Side-chain substitutions in a minibinder against a NarL/FixJ family response regulator

A site built from a beta strand and neighboring helices poses a mixed chemical problem: backbone groups need hydrogen-bond partners, nonpolar side chains need cover, and both acidic and basic residues lie close by. The site considered here belongs to a NarL/FixJ family DNA-binding response regulator from Actinomycetes, and the binder is a 63-residue minibinder. All structures and effects on binding are computed estimates, and none has been tested by experiment.

Target sequence: MKRPGPIRVVLVDDHTLFREGLKEVLGTASDIEIVGAGGSGPEAVELTAEHEPDVLLLDVEMPGAGVTATIRQVLGQRPDTQIIVLTMHDDAELVREVLEAGASAYLLKTILRDELLAAVRSVRSSANILLAVSRGTVEQLDRRPPGSGGPGEALTQREREIMILASDALSNQQIASRLHITEATVKRHLTNAYAKLNAVSRVDAIRKAVARRIIPDGRRLSR

Starting binder sequence: MEEIIRRNRRLLRRFLRESDAEHITIYVNDRGELWLYDEENGRILSSKGDEDESEEEFRKIFR

Folding the sequences together gives this model.
């Protein structure tokens, strides 16, 4: 039997009016209790450690480390907390990344009230996955799985973005910060891209991607 | 998730072909069974194959 009592929720979003609206919506359900609220990734980690919630509702666009780093930090301390990502971003690669980091759900902020309540109720099982996304994101999930492919397979959009930033001499940490993902996720995308390019090093991968016109020729000037 | 999408690719493509919804809900349970839901039109499609039974199961989960 599941634990008796209401579903305990921590809510983290840096948009004050939206956060207050979510409190109002969740407050209409007698089986849901908001036990904490915050506006940043570090606060998400602190509040989940403090309150030990059943569910963390987490926004993507917050100050600090990227959302996937926040997810991993929370689950490192609280593996039983279910994480629902709630965001304005409609991006198949971000869906893949947050699910790989351990989130239970990815919901667009355009979601209806009843869908949000149902999501909070449904994710208590750690084995369940829930997505509420655009048609276009579903189509991209169908056509472009994350690449673990061999030579000749095309780079995903995210792999291409990461290769472009790498060609501009950004470190993996800088790329992760720019794209709001973890450094480990950047390394995974690079490893997949190297396999697709049949490359033996970062420099080799950049050269091959430029030569094949997969990314632009981004020469650095002077120094 | 990728494996679940791959195993259910025909179902997913059928849903996309038969629905013009702009927003889609995908639910996957602990047995790897998949539901596709279009709330705007009330359309549900499931990998289980029995539409009446699958619809009833989904509504218990989603409500």
């Amino acid at each position: 039997m599941k634990r008796p009592g209401p579903i305990r929720v921590v809510l983290v979003d840096d948009h004050t009016l939206f956060r207050e609206g979510l409190k109002e919506v969740l407050g209409t359900a007698s089986d849901i209790e908001i036990v904490g609220a915050g506006g940043s990734g570090p606060e998400a980690v602190e509040l989940t450690a403090e309150h030990e919630p059943d569910v963390l509702l987490l926004d993507v666009e917050m100050p600090g480390a990227g959302v996937t780093a926040t997810i991993r930090q929370v689950l490192g301390q609280r593996p039983d907390t279910q994480i629902i990502v709630l965001t304005m971003h409609d991006d198949a690669e971000l869906v893949r990344e947050v699910l790989e980091a351990g989130a239970s759900a990815y919901l667009l902020k355009t979601i209806l009230r009843d869908e949000l309540l149902a999501a909070v109720r449904s994710v208590r099982s750690s084995a369940n996955i829930l997505l509420a996304v655009s048609r276009g994101t579903v189509e991209q999930l169908d056509r472009r799985p994350p690449g673990s492919g061999g030579p000749g397979e095309a780079l995903t959009q995210r792999e291409r973005e990461i290769m472009i930033l790498a060609s501009d001499a950004l470190s993996n940490q800088q790329i992760a910060s720019r794209l709001h993902i973890t450094e480990a996720t950047v390394k995974r995308h690079l490893t997949n891209a190297y396999a697709k390019l049949n490359a033996v090093s970062r420099v080799d991968a950049i050269r091959k991607a430029v030569a094949r016109r997969i990314i632009p020729d981004g020469r650095r000037l002077s120094r | 998730m990728e494996e679940i999408i791959r195993r259910n690719r025909r179902l997913l493509r059928r849903f996309l072909r038969e629905s013009d919804a702009e927003h889609i809900t995908i639910y996957v349970n602990d047995r790897g069974e998949l539901w596709l839901y279009d709330e705007e039109n009330g359309r549900i499609l499931s990998s289980k194959g029995d539409e009446d039974e699958s619809e009833e199961e989904f509504r218990k989960i989603f409500r």

Residues numbered up to 63 below are the binder's, and all higher numbers are the target's. In the starting model, I24, I26 and V28 in the binder's first strand form backbone hydrogen bonds with target V133, L131 and I129. The first helix lays I5, L12 and L16 against the target surface around V138 and L141, while R9 and R13 form salt bridges with D142. From the second helix, F62 rests on A118 and L130. Each mutant is made from, and compared with, the best design so far, called the template.

With E2->D, predicted binding goes up. This residue in the first helix gives up packing against target P145 and P146 and forms a salt bridge with R96. The shorter side chain appears to place the same charge more usefully, and the mutant becomes the template.

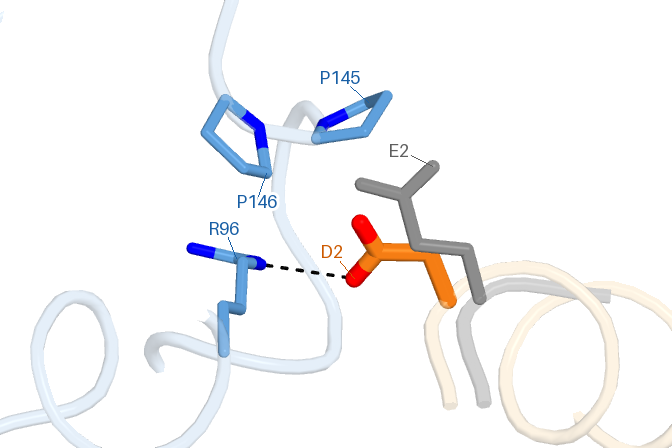
E2->D near target R96, P145 and P146, with the old side chain gray, the new one orange and target residues blue. Throughout, dashed lines are the polar contacts of just the one model drawn; some don't hold up in repeat predictions, and the text doesn't count them.

What I4->M does in the model is reduce binding sharply. Neither side chain at this first-helix position holds a steady contact with the target, so local contacts do not explain the loss. Nearby, M1 loses its packing against L99 and L131, and D2 against R96, which suggests an indirect disturbance.

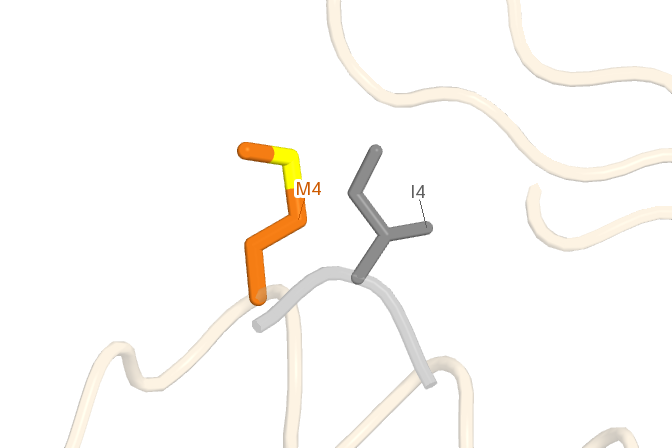
I4->M, with the old binder laid onto the new pose and no target residue near enough to draw.

Mutant T25->I/I26->M is predicted to be an improved binder. In the first strand, T25 only grazes the target, whereas I25 packs against E115 and A132, and F62 also reaches E115. M26 preserves the backbone bond to L131 and the packing against L131 and V138. The larger nonpolar side chain at 25 is a plausible contributor, although neither mutation is isolated. Both are carried forward.

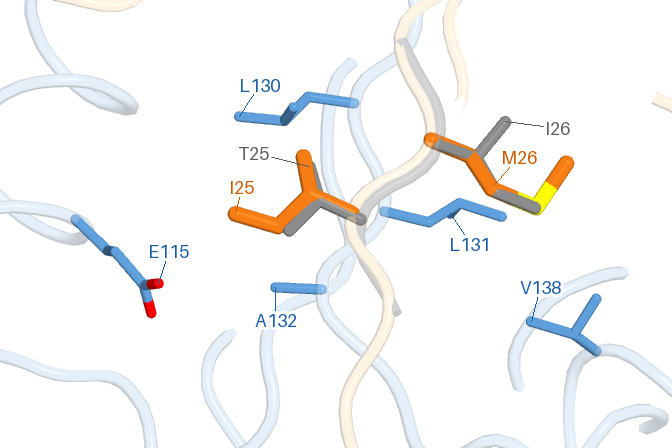
T25->I/I26->M with target E115, L130, L131, A132 and V138.

Computed affinity following Y27->H/F62->I turns out much lower. In the template, Y27 hydrogen-bonds to N128 and lies against L130, while F62 covers E115, A118 and L130. The mutant cannot be placed reliably on the target. Shrinking both side chains around L130 may be responsible, but their effects cannot be separated.

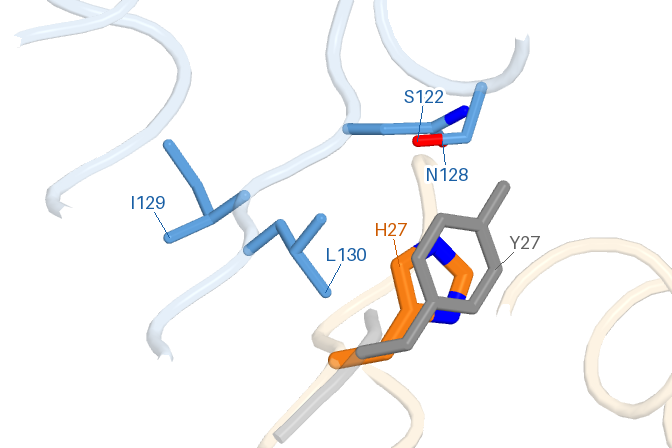
Y27->H with target S122, N128, I129 and L130.

Binding after I5->M/Y27->F/I61->V is predicted to be much weaker. Position 5 loses L141, and F27, lacking the hydroxyl, loses the hydrogen bond to N128 as well as contact with L130. The D2 salt bridge also disappears. New packing of second-helix V61 against S122 apparently does not compensate.

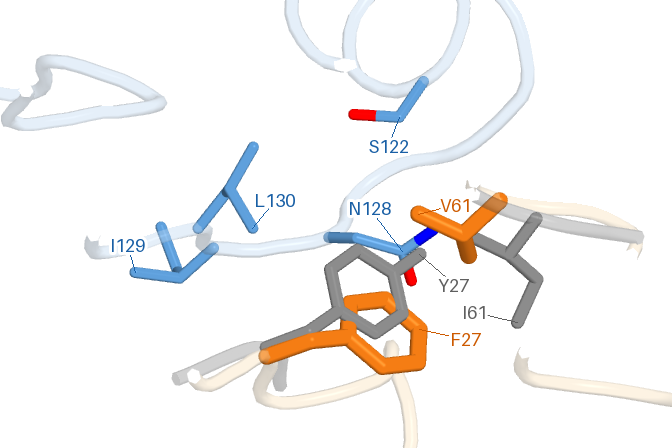
Y27->F/I61->V with target S122, N128, I129 and L130.

With I24->L/Y27->S/N29->D, all in the first strand, modeled binding goes down steeply. L24 keeps the contacts of isoleucine, and position 29 stays marginal. S27 hydrogen-bonds to the I129 backbone but gives up the tyrosine's contacts with N128 and L130, and D2 again loses its salt bridge. A small polar group may be a poor substitute for the ring.

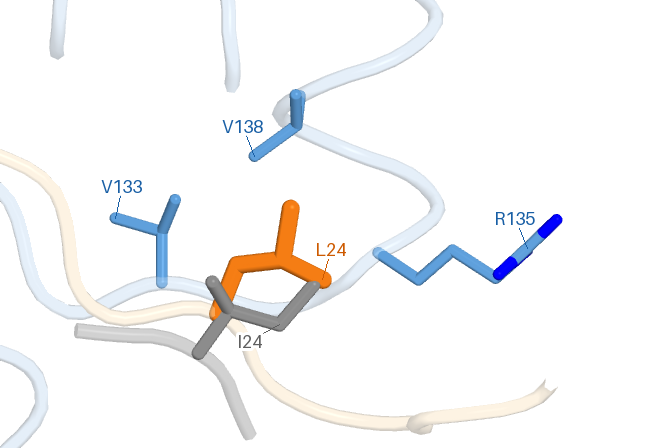
I24->L with target V133, R135 and V138.

The predicted effect of F62->D is to reduce binding greatly. No reliable bound arrangement emerges. The mutation puts a carboxylate where the ring meets nonpolar A118 and L130 and acidic E115, so the cost of burying a charge and repulsion between like charges are likely causes.

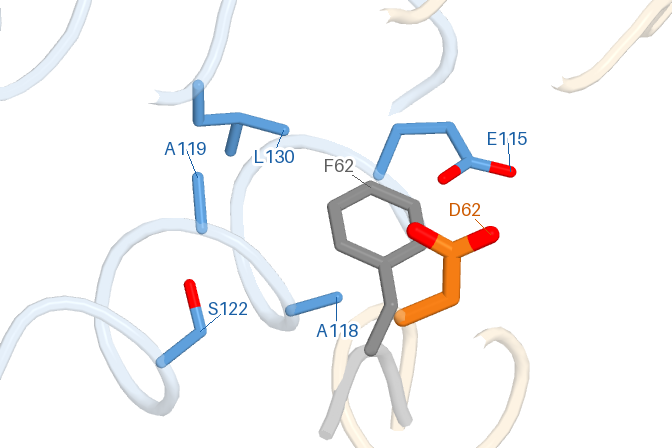
F62->D with target E115, A118, A119, S122 and L130.

Mutant I24->F behaves in the model as a compromised binder. The strand keeps its backbone bond to V133 and its contact with R135, but position 24 no longer packs against V138, and L16 loses E139. A rigid ring seems to fit beside V138 less well than isoleucine or leucine, both of which make that contact.

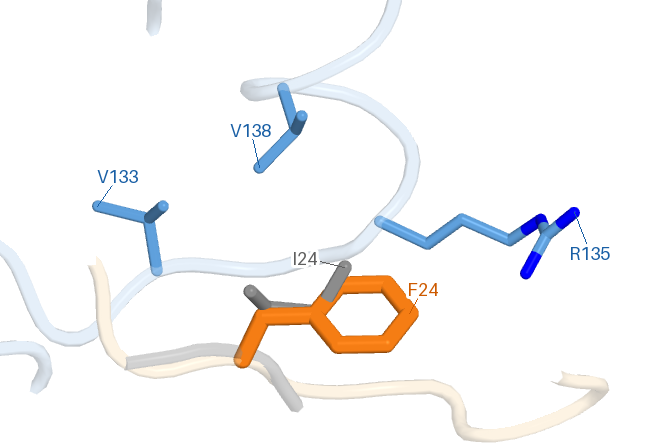
I24->F with target V133, R135 and V138.

Predicted affinity following D2->L/A21->E/M26->Q turns out far lower. The mutations remove the charge that pairs with R96, add an acid to a loop near R135, and put a polar amide where methionine meets L131 and V138. The first and last look chemically unfavorable, but the modeled complex is too uncertain to show new contacts.

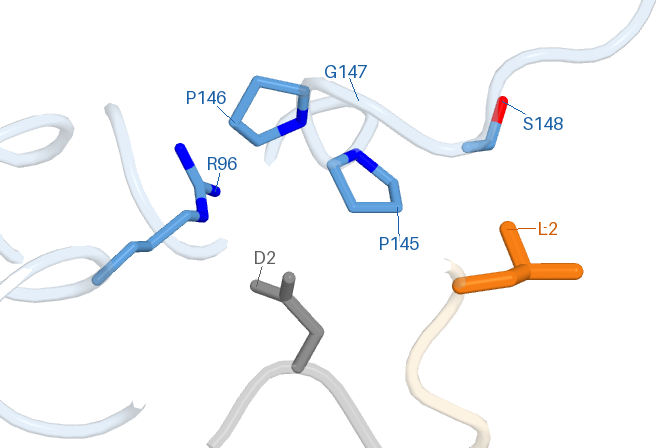
D2->L, with the mutant laid onto the earlier design's pose, near target R96, P145 and P146.

Binding after D2->L/D30->L is expected to be much weaker. L2 still touches R96 but cannot form a salt bridge, and it loses P145. Loop position 30 is peripheral before and after, while F62 loses E115. The missing charge pair is a reasonable explanation, though D30->L may contribute.

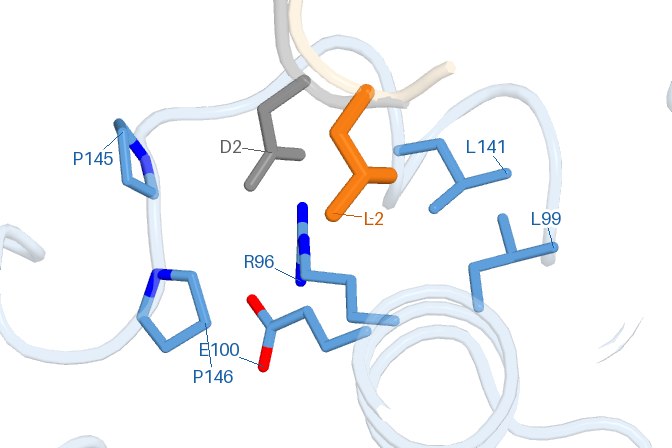
D2->L with target R96, L99, E100, L141, P145 and P146.

With I25->R/V28->P, predicted binding falls sharply. The binder has no dependable placement. Proline lacks the amide hydrogen used in strand pairing and could disrupt the backbone bond between position 28 and I129, while arginine replaces the compact side chain lying against E115 and A132. Either could matter.

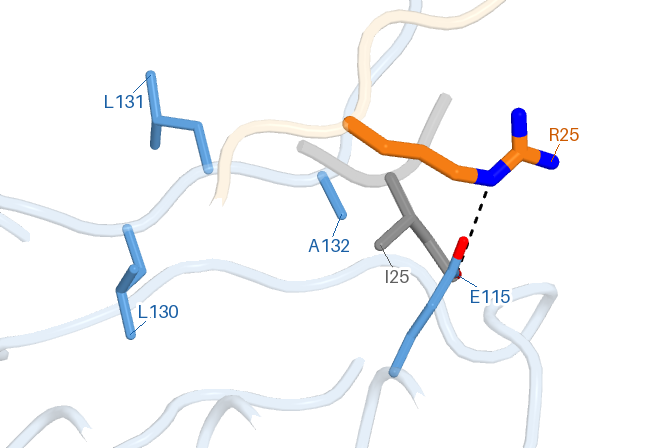
I25->R with target E115, L130, L131 and A132.

What E39->R does is leave computed binding about as it was. In this binder loop, an acid close to target E115 becomes a base that forms a salt bridge with it and packs against L112. The better-looking contacts do not explain the flat result, and the template keeps E39.

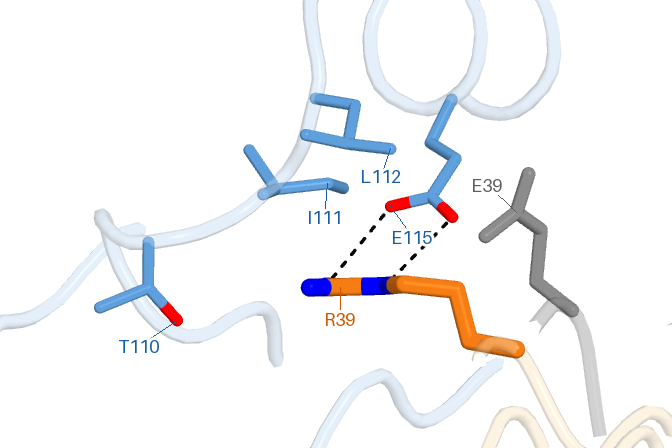
E39->R with target T110, I111, L112 and E115.

Mutant H23->R/V28->I/F62->I behaves as an improved binder in the prediction. In the first strand, R23 forms a salt bridge with E115 where histidine made only glancing contacts, and I28 adds packing against I129 to its backbone bond. I62 has no steady target contact, but neighboring I61 settles against A118 and S122. The gains seem to outweigh this loss and those of M1 with L131, I25 with A132 and M26 with V138. No mutation can be credited alone, and all three enter the template.

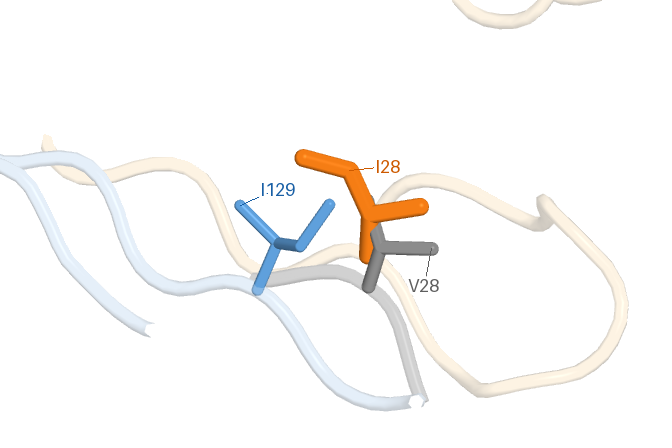
V28->I with target I129.

Modeled affinity following I4->A/D20->P/A21->G turns out much lower. These positions are all peripheral, with I4 brushing I129 and loop residues 20 and 21 brushing R135. Yet D2 loses its salt bridge, I5 loses L141, and I28 loses its packing against I129. Altered helix packing or loop geometry may shift the binder.

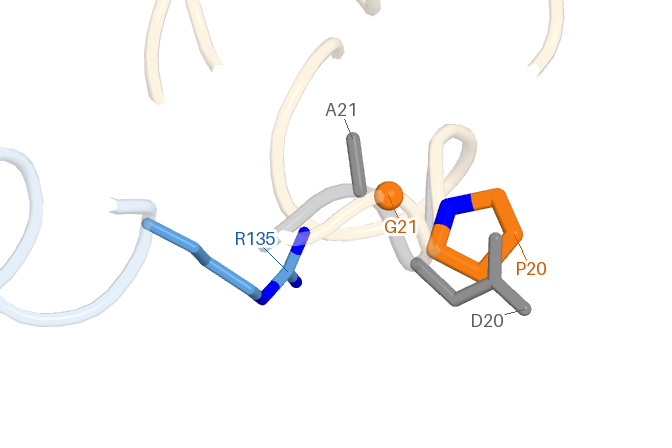
D20->P/A21->G near target R135, with the old binder laid onto the new pose.

Binding after M1->F/Y37->L/R63->Q is predicted to be weaker. At the N terminus, F1 packs against V95, R96, L99, L131 and L141, a patch that methionine only skims. Position 37 in the second strand has no steady target contact, and terminal Q63 scarcely reaches D114 and A118. Meanwhile L12 loses V138 and I25 loses E115, so the added packing may be offset elsewhere.

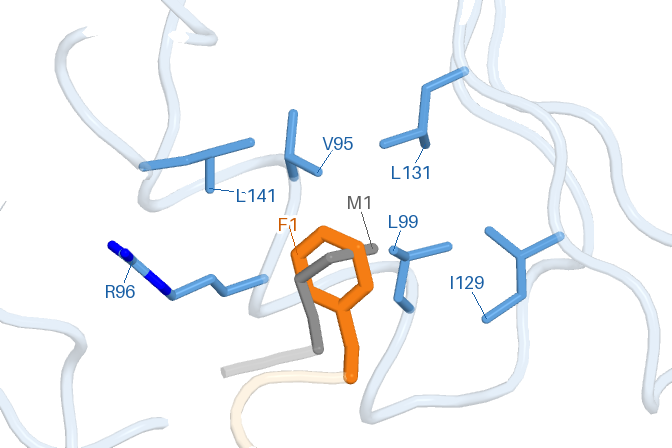
M1->F with target V95, R96, L99, I129, L131 and L141.

With M1->F/Y27->H, computed binding goes down greatly. F1 covers the same patch, while H27 hydrogen-bonds to N128 but leaves L130. D30 also loses A127, and I61 loses A118. Every mutant that replaces Y27 fares much worse, which suggests that its reach to L130 matters, although each carries other mutations.

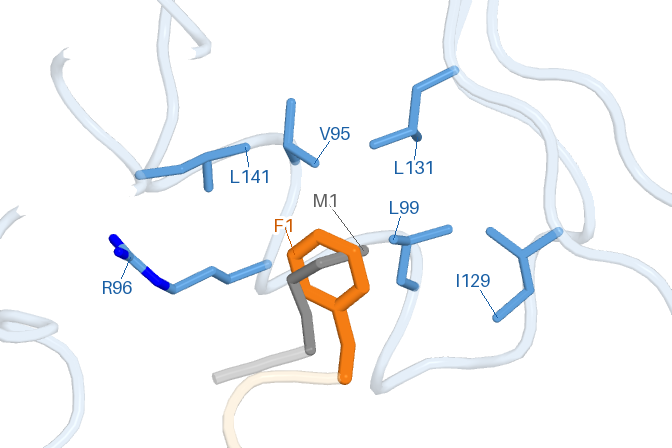
M1->F in the double mutant, with target V95, R96, L99, I129, L131 and L141.

The predicted effect of I5->W/R6->Q/N29->D is to reduce binding severely. In the first helix, W5 extends beyond L141 to L131, P145 and P146, while Q6 and strand residue D29 make only faint contact. The D2 salt bridge is lost, along with the packing of D30 against A127 and I61 against A118. The bulky indole may displace the binder, though it is not tested alone.

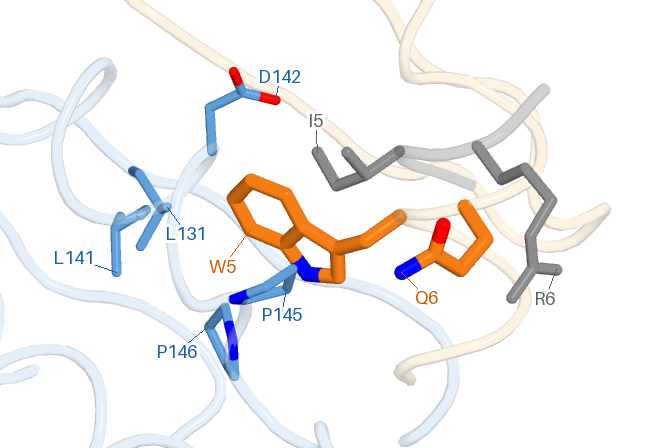
I5->W/R6->Q with target L131, L141, D142, P145 and P146.

The best design overall is E2->D/H23->R/T25->I/I26->M/V28->I/F62->I. It is predicted to bind far better than the starting binder, and its interface is modeled with confidence.

Final binder sequence: MDEIIRRNRRLLRRFLRESDAERIIMYINDRGELWLYDEENGRILSSKGDEDESEEEFRKIIR

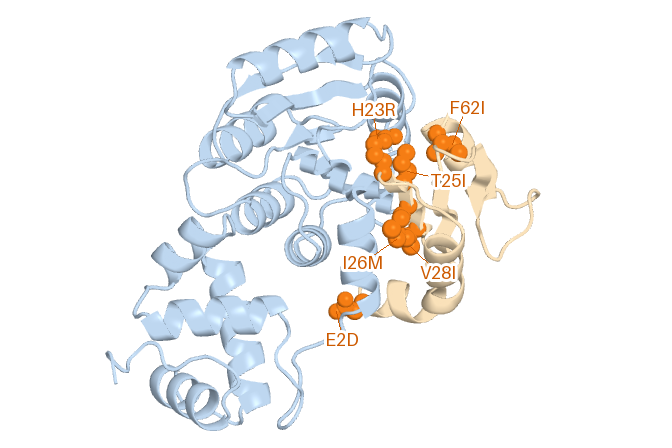
The final complex, with the target pale blue, the binder pale orange and side chains that differ from the start as orange spheres.

The predictions favor a binder whose strand pairs through positions 24, 26 and 28 with target V133, L131 and I129. This strand does best with nonpolar, nonaromatic side chains at 24, 25, 26 and 28, and with tyrosine at 27 across N128 and L130. The first helix supplies aliphatic residues at 5, 12 and 16 for the surface around V138 and L141, and the second covers A118 and L130 with a hydrophobic residue at 61 or 62. Complementary charges surround this core: aspartate at 2 for R96, arginine at 23 for E115, and the unvaried arginines at 9 and 13 for D142.

The predictions disfavor phenylalanine at 24, aspartate at 62 and methionine at 4. Less directly, the combined mutants argue against replacing Y27, removing the charge at 2, putting glutamine at 26 or proline in the pairing strand or the loop before it, and adding aromatic bulk at 1 or 5. Extra contacts alone do not ensure better predicted binding, particularly when the R96 salt bridge or the cover over L130 is lost.